# Side-chain swaps in a nanobody against a NIPSNAP family protein

The site on this NIPSNAP family protein from Chloroflexota posed a problem of mixed chemistry. Along a helix and the adjoining loop and strand, charged side chains lay among hydrophobic ones, so a binder had to cover nonpolar surface without leaving polar groups buried and unpaired.

Target sequence: MIYEMRTYETMPGKLQKLNDRFEHVTLGYFDKYNIRTVGFWTEDVGTNNRLVYLLEFDNLAQRDEAWAKFRADEDRIKAFDESEKDGPLVAKIYNTILKPTSYSQLK

Starting nanobody (VHH) sequence: EVQLVESGGGVVQPGRSLRLSCAASGFSISYFTMHWVRQAPGKGLEWIGNIKQTGSTKYNPSLKSLVTISRDDSTNTLYLQMNSLRAEDTAIYYCARILGAHRDGLKPTPFNYWGKGTLVTVSS

This is the structural model for those sequences.
């Protein structure tokens, strides 16, 4: 398994809207395209506008195919456009592709 | 607020057909794989089947010939058609939005939503 850690830095005041979109829209498309989720967090100590989440993929090939299909999905695009009718939700996305250590419980 | 409300349950004679409805609110059912699950008296949960975002369906092999799952995206409503009902089909029927390890059915995840169920009684 490989893992992808993603940090979304939201536009000011948009963290709740982003969380709502994940819970009610995005997770359905993650499931559709086998983008498997490990967990979602906000920073209790840190910044007030970040969402951090961890994904699991079989390998880089599966990861690349899954994101390509997710990005191209017309119904998802329409739903995301509607969620951003009052401005964009996300200012920056940081991502890191991770390989588990031999002692990790997630392998 | 996500809500799932089942309806259409009741008492039905063996051999008859019944269609259950699940009205969803707070999200579009077209965004998620939707499931039907039942629980017979004194038994555990039994997965009936699902309908994916694409409209494709998958069924519990033991029920495959007896059930059909469909949806109407314009009314945000999920349906379960059951045919040739038997006394053993007496159960509370739930619709659910299930994520994560959904291929194995019924494990709780933080993002699962369930209706309160509708009772179907098949009297012999």
């Amino acid at each position: 398994m490989i893992y992808e850690m993603r940090t979304y830095e939201t536009m000011p005041g948009k963290l709740q809207k982003l969380n709502d979109r994940f819970e009610h829209v995005t997770l359905g498309y993650f499931d559709k395209y086998n983008i498997r989720t490990v967990g979602f967090w906000t920073e209790d100590v840190g910044t007030n506008n970040r969402l951090v989440y961890l994904l699991e993929f079989d390998n880089l090939a599966q990861r690349d195919e899954a994101w390509a299909k997710f990005r191209a999905d017309e119904d998802r695009i329409k739903a995301f456009d509607e969620s951003e009718k009052d401005g964009p939700l996300v200012a920056k996305i940081y991502n890191t592709i991770l390989k588990p250590t031999s002692y990790s419980q997630l392998k | 607020e996500v809500q799932l409300v089942e309806s259409g349950g009741g008492v039905v004679q063996p051999g008859r057909s019944l269609r259950l409805s699940c009205a969803a609110s707070g999200f579009s059912i077209s965004y998620f794989t939707m499931h039907w699950v039942r629980q017979a008296p004194g038994k555990g949960l039994e997965w009936i089947g699902n309908i994916k975002q694409t409209g494709s369906t998958k069924y519990n092999p033991s029920l495959k010939s007896l059930v059909t799952i469909s949806r109407d995206d314009s009314t945000n409503t999920l349906y379960l058609q059951m045919n040739s009902l038997r006394a053993e089909d007496t159960a509370i029927y739930y619709c659910a939005r299930i994520l994560g390890a959904h291929r194995d059915g019924l494990k709780p995840t933080p993002f699962n939503y369930w209706g309160k169920g509708t009772l179907v009684t098949v009297s012999s």

All structures and binding outcomes here were computed, and none was measured. Numbering is sequential along each chain and follows no antibody scheme. CDR1, CDR2 and CDR3 are the nanobody's binding loops.

## Step 1: Tyr31Asn/Phe32Val/Thr54Gln

The Tyr31Asn/Phe32Val/Thr54Gln mutant was predicted to be affinity-reducing relative to the starting design. It lost two aromatic rings from CDR1 and gained a longer polar side chain in CDR2. Neither design could be placed reliably on the target, so contacts did not explain the result, and the starting design was retained.

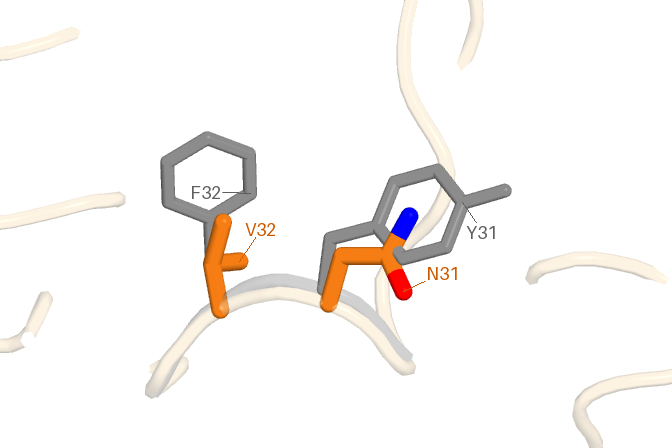
Phe32Val and Tyr31Asn, with the old binder laid onto the new pose, old side chains gray and new ones orange; target residues, blue elsewhere, are too distant to be drawn. The close-ups each come from a single predicted structure, whose polar contacts are dashed; a bond that most other predictions lack is treated as absent in the text.

## Step 2: Gln53Trp

Per the model, binding after Gln53Trp moved downward relative to the starting design. A bulky indole replaced a flexible amide in CDR2, but the binding geometry remained too uncertain to show why this hurt. The swap was dropped.

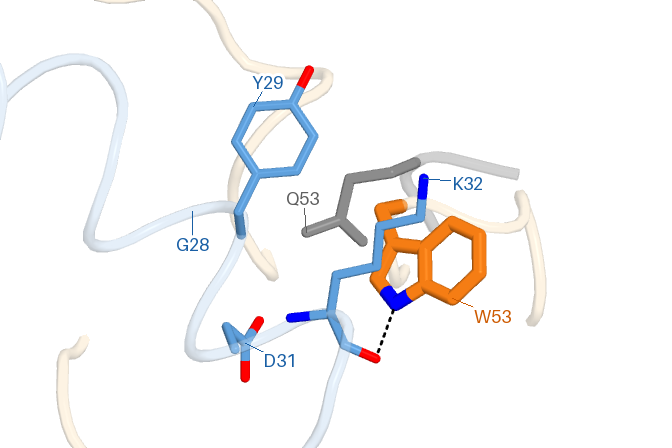
Gln53Trp with target residues Gly28, Tyr29, Asp31 and Lys32.

## Step 3: Gln53Leu

In the modelled complex, the Gln53Leu variant bound less favorably than the starting design and was set aside. Again there was no dependable pose. Leucine is much smaller than tryptophan, so the two results suggested that losing the amide mattered, whatever the size of its replacement.

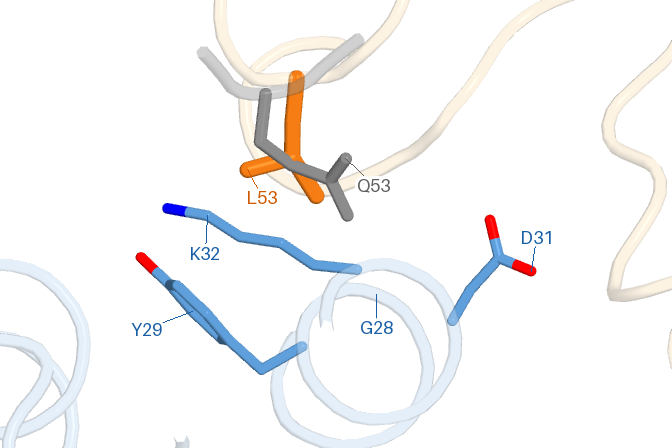
Gln53Leu with target residues Gly28, Tyr29, Asp31 and Lys32.

## Step 4: His102Ser

Carrying His102Ser in CDR3, the binder formed a predicted interaction that roughly matched that of the starting design. Exchanging an imidazole for a small hydroxyl side chain left the pose unresolved, and the swap was not kept.

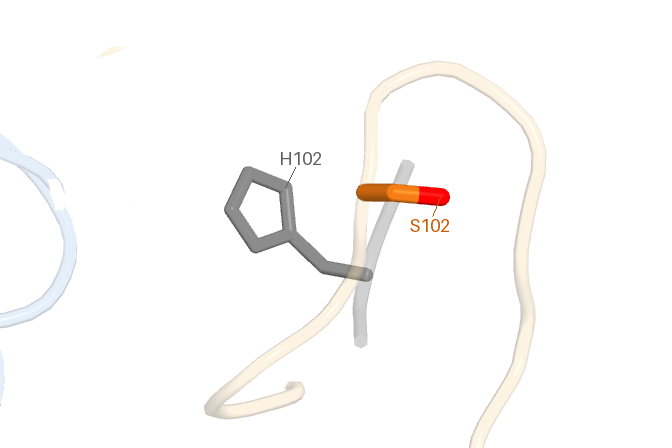
His102Ser, with the old binder laid onto the new pose and no target residue near enough to be drawn.

## Step 5: Phe111Met

With Phe111Met applied in CDR3, predicted binding was enhanced over the starting design. The binder now took a credible position, with Met111 resting against Glu23 and Leu27 of the target helix. A flexible, unbranched methionine may have fitted this surface more easily than a rigid ring. This variant became the best design so far.

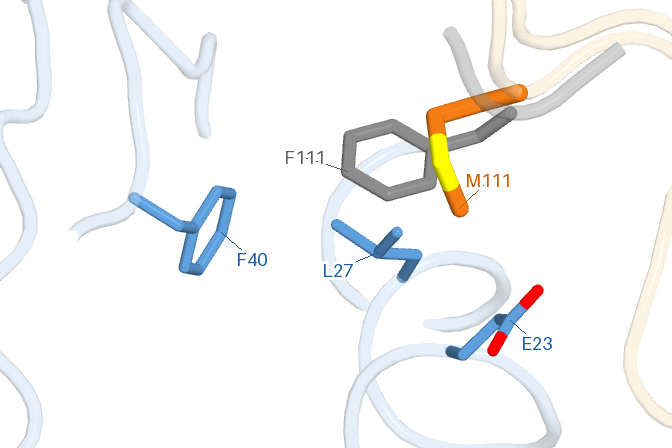
Phe111Met with target residues Glu23, Leu27 and Phe40.

## Step 6: Gly26Ser/Thr33Ser/Gly100Tyr

The Gly26Ser/Thr33Ser/Gly100Tyr mutant was predicted to be strongly affinity-enhancing relative to the best design so far. In CDR1, Gly26 had only grazed target His24, whereas Ser26 formed a backbone hydrogen bond to it. Binder residue 33 brushed target Asp31 both before and after.

In CDR3, Gly100 had offered only a backbone hydrogen bond to target Asp31. Tyr100 kept that bond, lay against target Phe30, Asp31, Ile35 and Arg36, and hydrogen-bonded to the Ile35 backbone. A ring tipped with a hydroxyl plausibly suited this junction of helix, loop and strand, covering surface while satisfying a main-chain polar group. The step did not separate the effects of the three swaps, and all were carried forward.

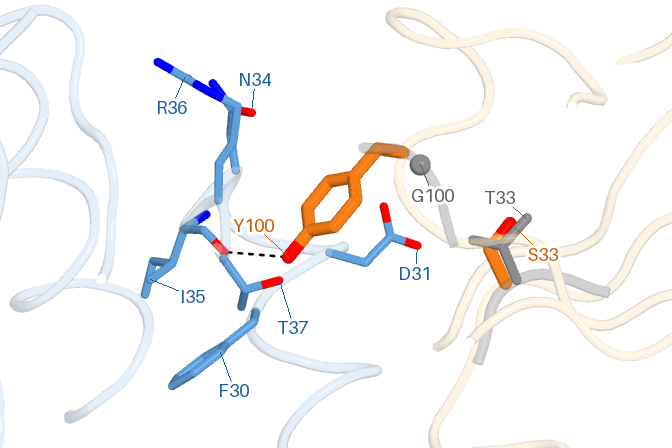
Gly100Tyr and Thr33Ser with target residues Phe30, Asp31 and Asn34 through Thr37.

## Step 7: Arg97Tyr

Per the model, binding after Arg97Tyr fell far below that of the best design so far. Arg97, at the base of CDR3, had donated a hydrogen bond to the backbone of target Glu23, and the variant had no reliable pose. Tyrosine probably could not reproduce the reach and geometry of the arginine, which was retained.

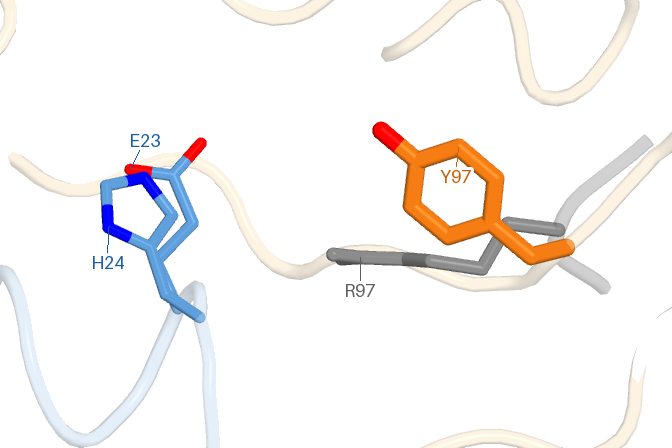
Arg97Tyr laid onto the earlier design's pose, with target residues Glu23 and His24.

## Step 8: Tyr100Trp

In the modelled complex, the Tyr100Trp variant bound far less favorably than the best design so far. Tryptophan preserved the backbone hydrogen bond to target Asp31 and still touched Asp31, Ile35 and Arg36. It lost the contact with target Phe30 and the hydrogen bond to the Ile35 backbone. Aromatic bulk alone therefore seemed insufficient without the shape and hydroxyl of tyrosine, and the swap was rejected.

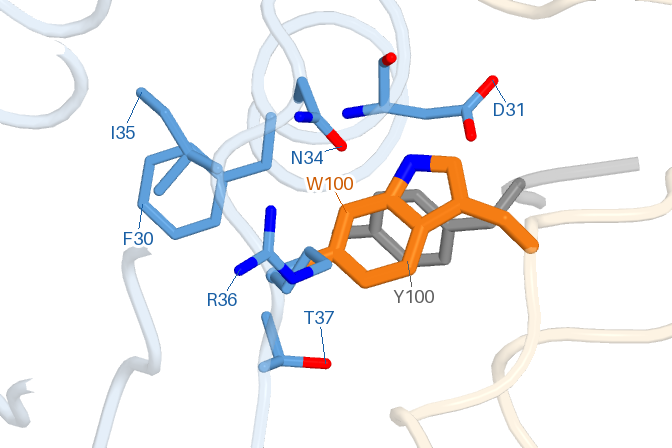
Tyr100Trp with target residues Phe30, Asp31, Ile35 and Arg36.

## Step 9: Gln53Pro/Lys58Asn/Tyr100Thr

Carrying Gln53Pro/Lys58Asn/Tyr100Thr, the binder formed a predicted interaction much weaker than that of the best design so far, and its placement became uncertain. In CDR2, Gln53 had hydrogen-bonded to the backbone of target Gly28 and leaned on Lys32, while binder Lys58 had made no consistent contact. Losing the Gln53 amide and the Tyr100 ring was thus the likelier cause, though no swap was isolated. None was kept.

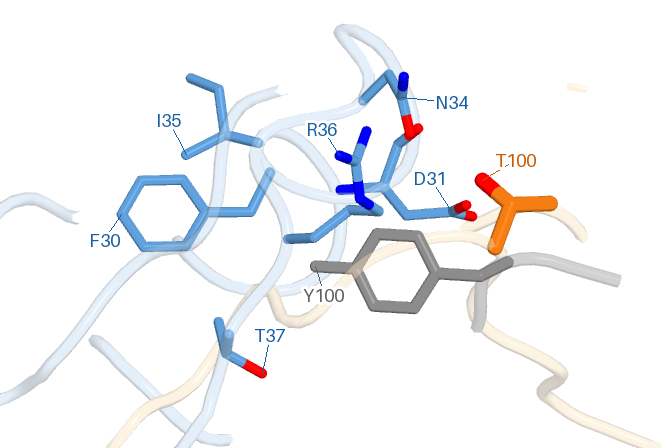
Tyr100Thr laid onto the earlier design's pose, with target residues Phe30, Asp31, Ile35 and Arg36.

## Step 10: Tyr100Ser

With Tyr100Ser applied, predicted binding was greatly reduced, and no trustworthy pose remained. Serine has a hydroxyl, but it was presumably too short to reach the backbone of target Ile35 or to cover Phe30 and Arg36. Tyrosine stayed.

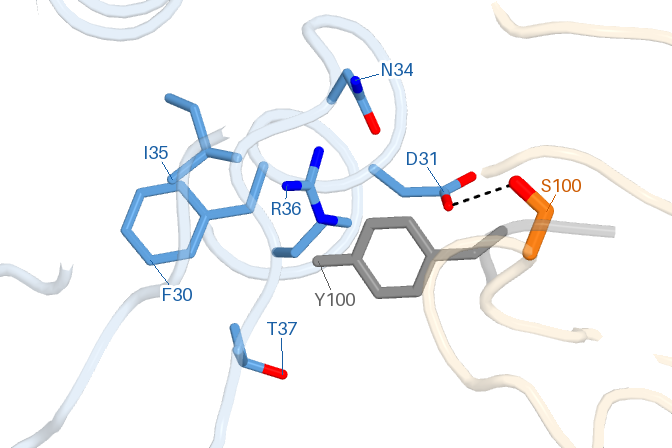
Tyr100Ser with target residues Phe30, Asp31, Ile35 and Arg36.

## Step 11: Phe32Asn

The Phe32Asn mutant was predicted to be strongly affinity-reducing. In CDR1, Phe32 had covered His24, Val25, Leu27 and Gly28 of the target helix, whereas the variant could not be positioned with confidence. A helical glycine leaves room for a ring to approach closely, and a small polar asparagine probably could not fill that space. The swap was dropped.

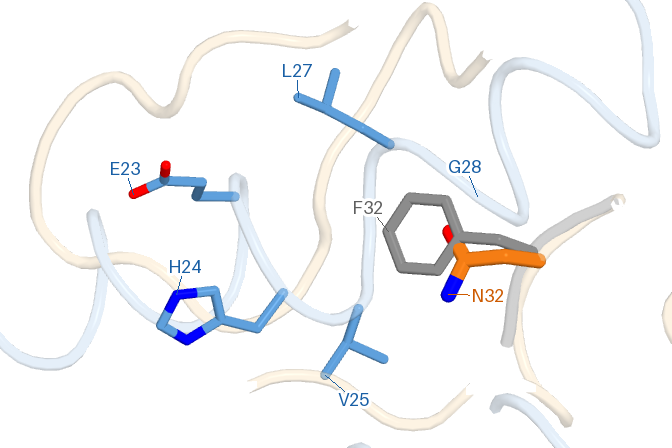
Phe32Asn laid onto the earlier design's pose, with target residues His24, Val25, Leu27 and Gly28.

## Step 12: Gln53Leu/Tyr100Thr/Gly105Pro

Per the model, binding after Gln53Leu/Tyr100Thr/Gly105Pro moved sharply downward from the best design so far. Leu53 touched target Tyr29 and Lys32 but lacked the hydrogen bond to Gly28. Thr100 bonded to target Asp31 through both backbone and side chain, yet gave up the tyrosine's packing and its bond to Ile35. CDR3 residue 105 had no lasting target contact in either form.

Elsewhere, binder Ser33 and Ala101 gained hydrogen bonds to target Asp31. Binder Met111 shifted from target Leu27 to Thr37, and binder Arg103 no longer rested on target Arg36. The added polar contacts apparently did not make up for those lost, and the variant was discarded.

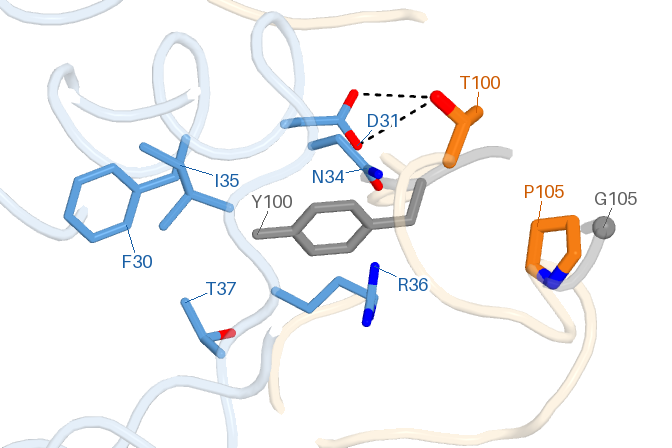
Tyr100Thr and Gly105Pro with target residues Phe30, Asp31 and Asn34 through Thr37.

## Step 13: Gln53Tyr

In the modelled complex, the Gln53Tyr variant bound far less favorably than the best design so far and had no settled pose. Although tyrosine can donate a hydrogen bond, its rigid ring probably could not place the donor where glutamine had met the backbone of target Gly28. Glutamine was retained.

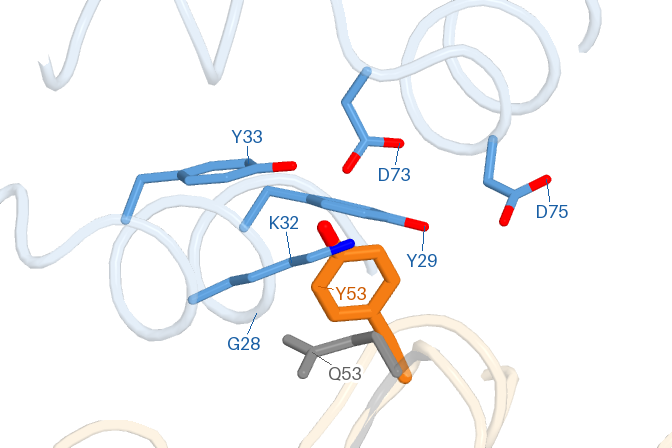
Gln53Tyr laid onto the earlier design's pose, with target residues Gly28, Tyr29, Lys32 and Tyr33.

## Step 14: Gln53Leu

Carrying Gln53Leu alone, the binder formed a predicted interaction much weaker than that of the best design so far, and its pose became doubtful. The direction agreed with step 3. Leucine is close to glutamine in size but has no side-chain donor, which supported a role for the hydrogen bond to target Gly28. The swap was again rejected.

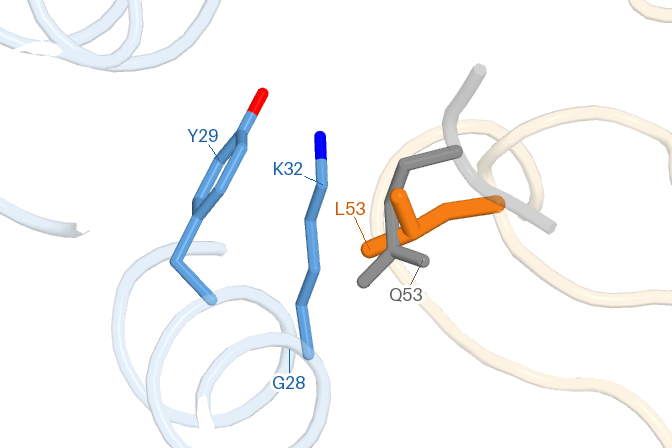
Gln53Leu with target residues Gly28, Tyr29 and Lys32.

## Step 15: Phe27Met/Tyr31Ala/Ser33Thr

With Phe27Met/Tyr31Ala/Ser33Thr applied in CDR1, predicted binding was greatly reduced, and the complex became poorly defined. Phe27 had rested on target His24, and Tyr31 on target Val25, Tyr29 and Ala79, while Ser33 had only skimmed target Asp31. Removing the two rings was the most plausible cause, although the effects could not be separated. None of the swaps was carried forward.

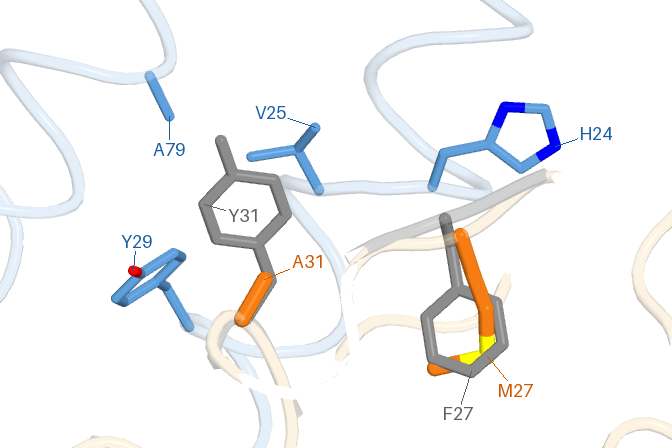
Tyr31Ala and Phe27Met laid onto the earlier design's pose, with target residues His24, Val25, Tyr29 and Ala79.

## Step 16: Phe32His/Leu99Tyr/Tyr100Leu

The Phe32His/Leu99Tyr/Tyr100Leu mutant was predicted to be strongly affinity-reducing and gave no dependable pose. Histidine put a more polar ring where Phe32 had covered the target helix. Tyrosine added bulk where Leu99 of CDR3 had fitted against target Leu27 and Asp31, and Leu100 had no hydroxyl for target Ile35. Any of these could have contributed, and all were dropped.

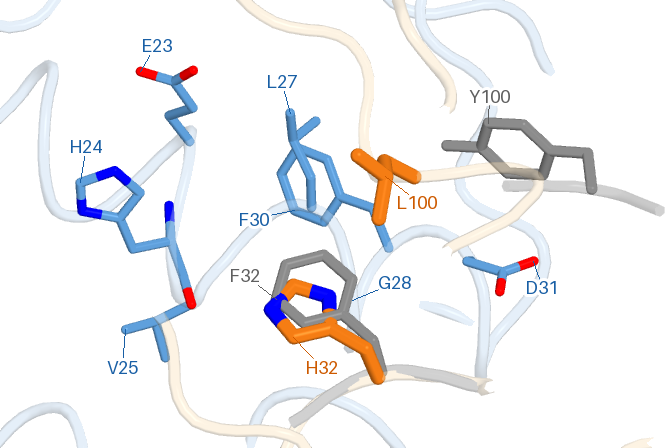
Tyr100Leu and Phe32His laid onto the earlier design's pose, with target residues His24, Val25, Leu27, Gly28, Phe30 and Asp31.

## Step 17: Arg97Leu

Per the model, binding after Arg97Leu dropped steeply from the best design so far, leaving no credible pose. A leucine side chain cannot hydrogen-bond to the backbone of target Glu23. Together with step 7, this suggested a need for a long donor, perhaps also a positive charge, and Arg97 stayed.

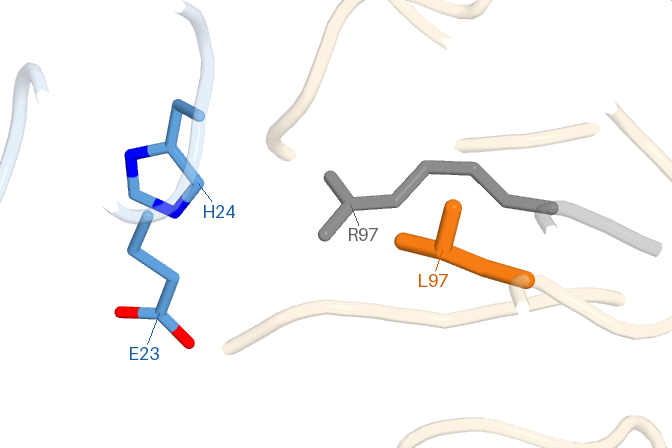
Arg97Leu with target residues Glu23 and His24.

## Step 18: Thr54Asp

In the modelled complex, the Thr54Asp variant bound more favorably than the best design so far. Thr54 in CDR2 had made marginal contact with target Lys32, and Asp54 made no persistent contact at all, so direct contacts did not explain the gain. Longer-range attraction between the carboxylate and that lysine was one possibility. The swap was carried forward.

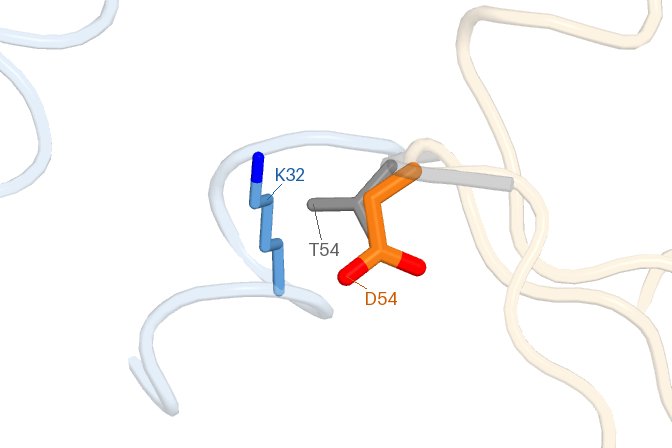
Thr54Asp with target residue Lys32.

## Step 19: Tyr100Pro

Carrying Tyr100Pro, the binder formed a predicted interaction much weaker than that of the best design so far. Proline, which has neither a backbone NH nor a hydroxyl, still touched target Asp31 and Arg36. It lost the hydrogen bonds to Asp31 and Ile35 and the packing against Phe30 and Ile35.

Binder Ser33 and Gln53 gained hydrogen bonds to target Asp31, binder His102 met target Glu56, and the close approach of like charges between binder Arg103 and target Arg36 disappeared. However, binder Tyr31 and Phe32 lost touch with target Ala79 and Val25, respectively. As in step 12, new bonds to Asp31 seemed a poor exchange for aromatic packing, and the swap was rejected.

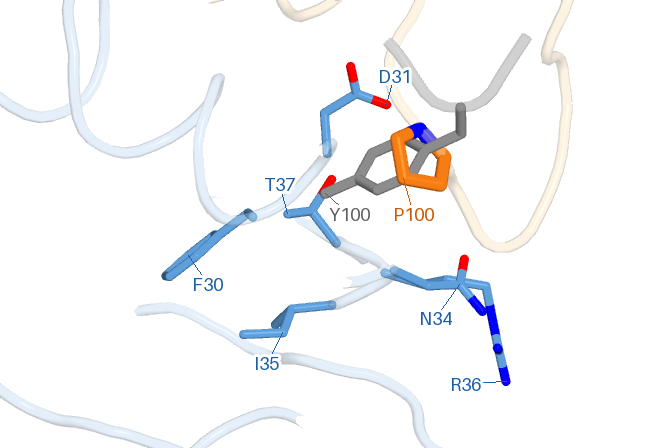
Tyr100Pro with target residues Phe30, Asp31, Ile35 and Arg36.

## Gly26Ser/Thr33Ser/Thr54Asp/Gly100Tyr/Phe111Met

The best design overall was the step 18 variant, which also carried the swaps of steps 5 and 6. It was predicted to bind far better than the starting design, and its interface was modelled with confidence.

Final sequence: EVQLVESGGGVVQPGRSLRLSCAASSFSISYFSMHWVRQAPGKGLEWIGNIKQDGSTKYNPSLKSLVTISRDDSTNTLYLQMNSLRAEDTAIYYCARILYAHRDGLKPTPMNYWGKGTLVTVSS

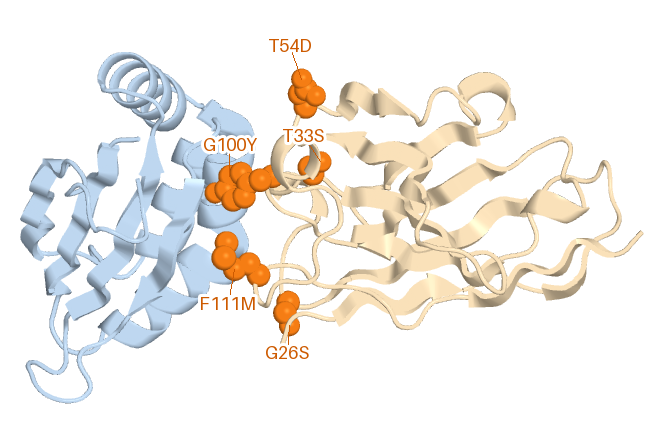
The whole final complex, with the target pale blue, the binder pale orange and side chains that differ from the start as orange spheres.

For this target, the predictions favored nonpolar cover along the helix, secured by side-chain hydrogen bonds to the target backbone. Single swaps gave the clearest support to four binder positions. Position 100 called for tyrosine, with its ring against target Phe30, Asp31, Ile35 and Arg36 and its hydroxyl at the Ile35 backbone. Position 32 favored a hydrophobic ring over the helix near target Gly28. Glutamine at 53 and arginine at 97 supplied flexible donors for the backbone at target Gly28 and Glu23, respectively.

The predictions also favored methionine at 111, beside target Leu27, and aspartate at 54, for less certain reasons. Binder Phe27, Tyr31 and Leu99 extended the nonpolar cover and Ser26 bonded to target His24, but these were changed only in combinations. Binder Tyr113, hydrogen-bonded to target Glu23, and binder Arg103, against the like-charged target Arg36, went untested.

The modelled results argued against stripping rings from CDR1, putting aliphatic or aromatic side chains at 53 or 97, and replacing Tyr100 with anything tried, larger or smaller, even when new hydrogen bonds to target Asp31 appeared in return.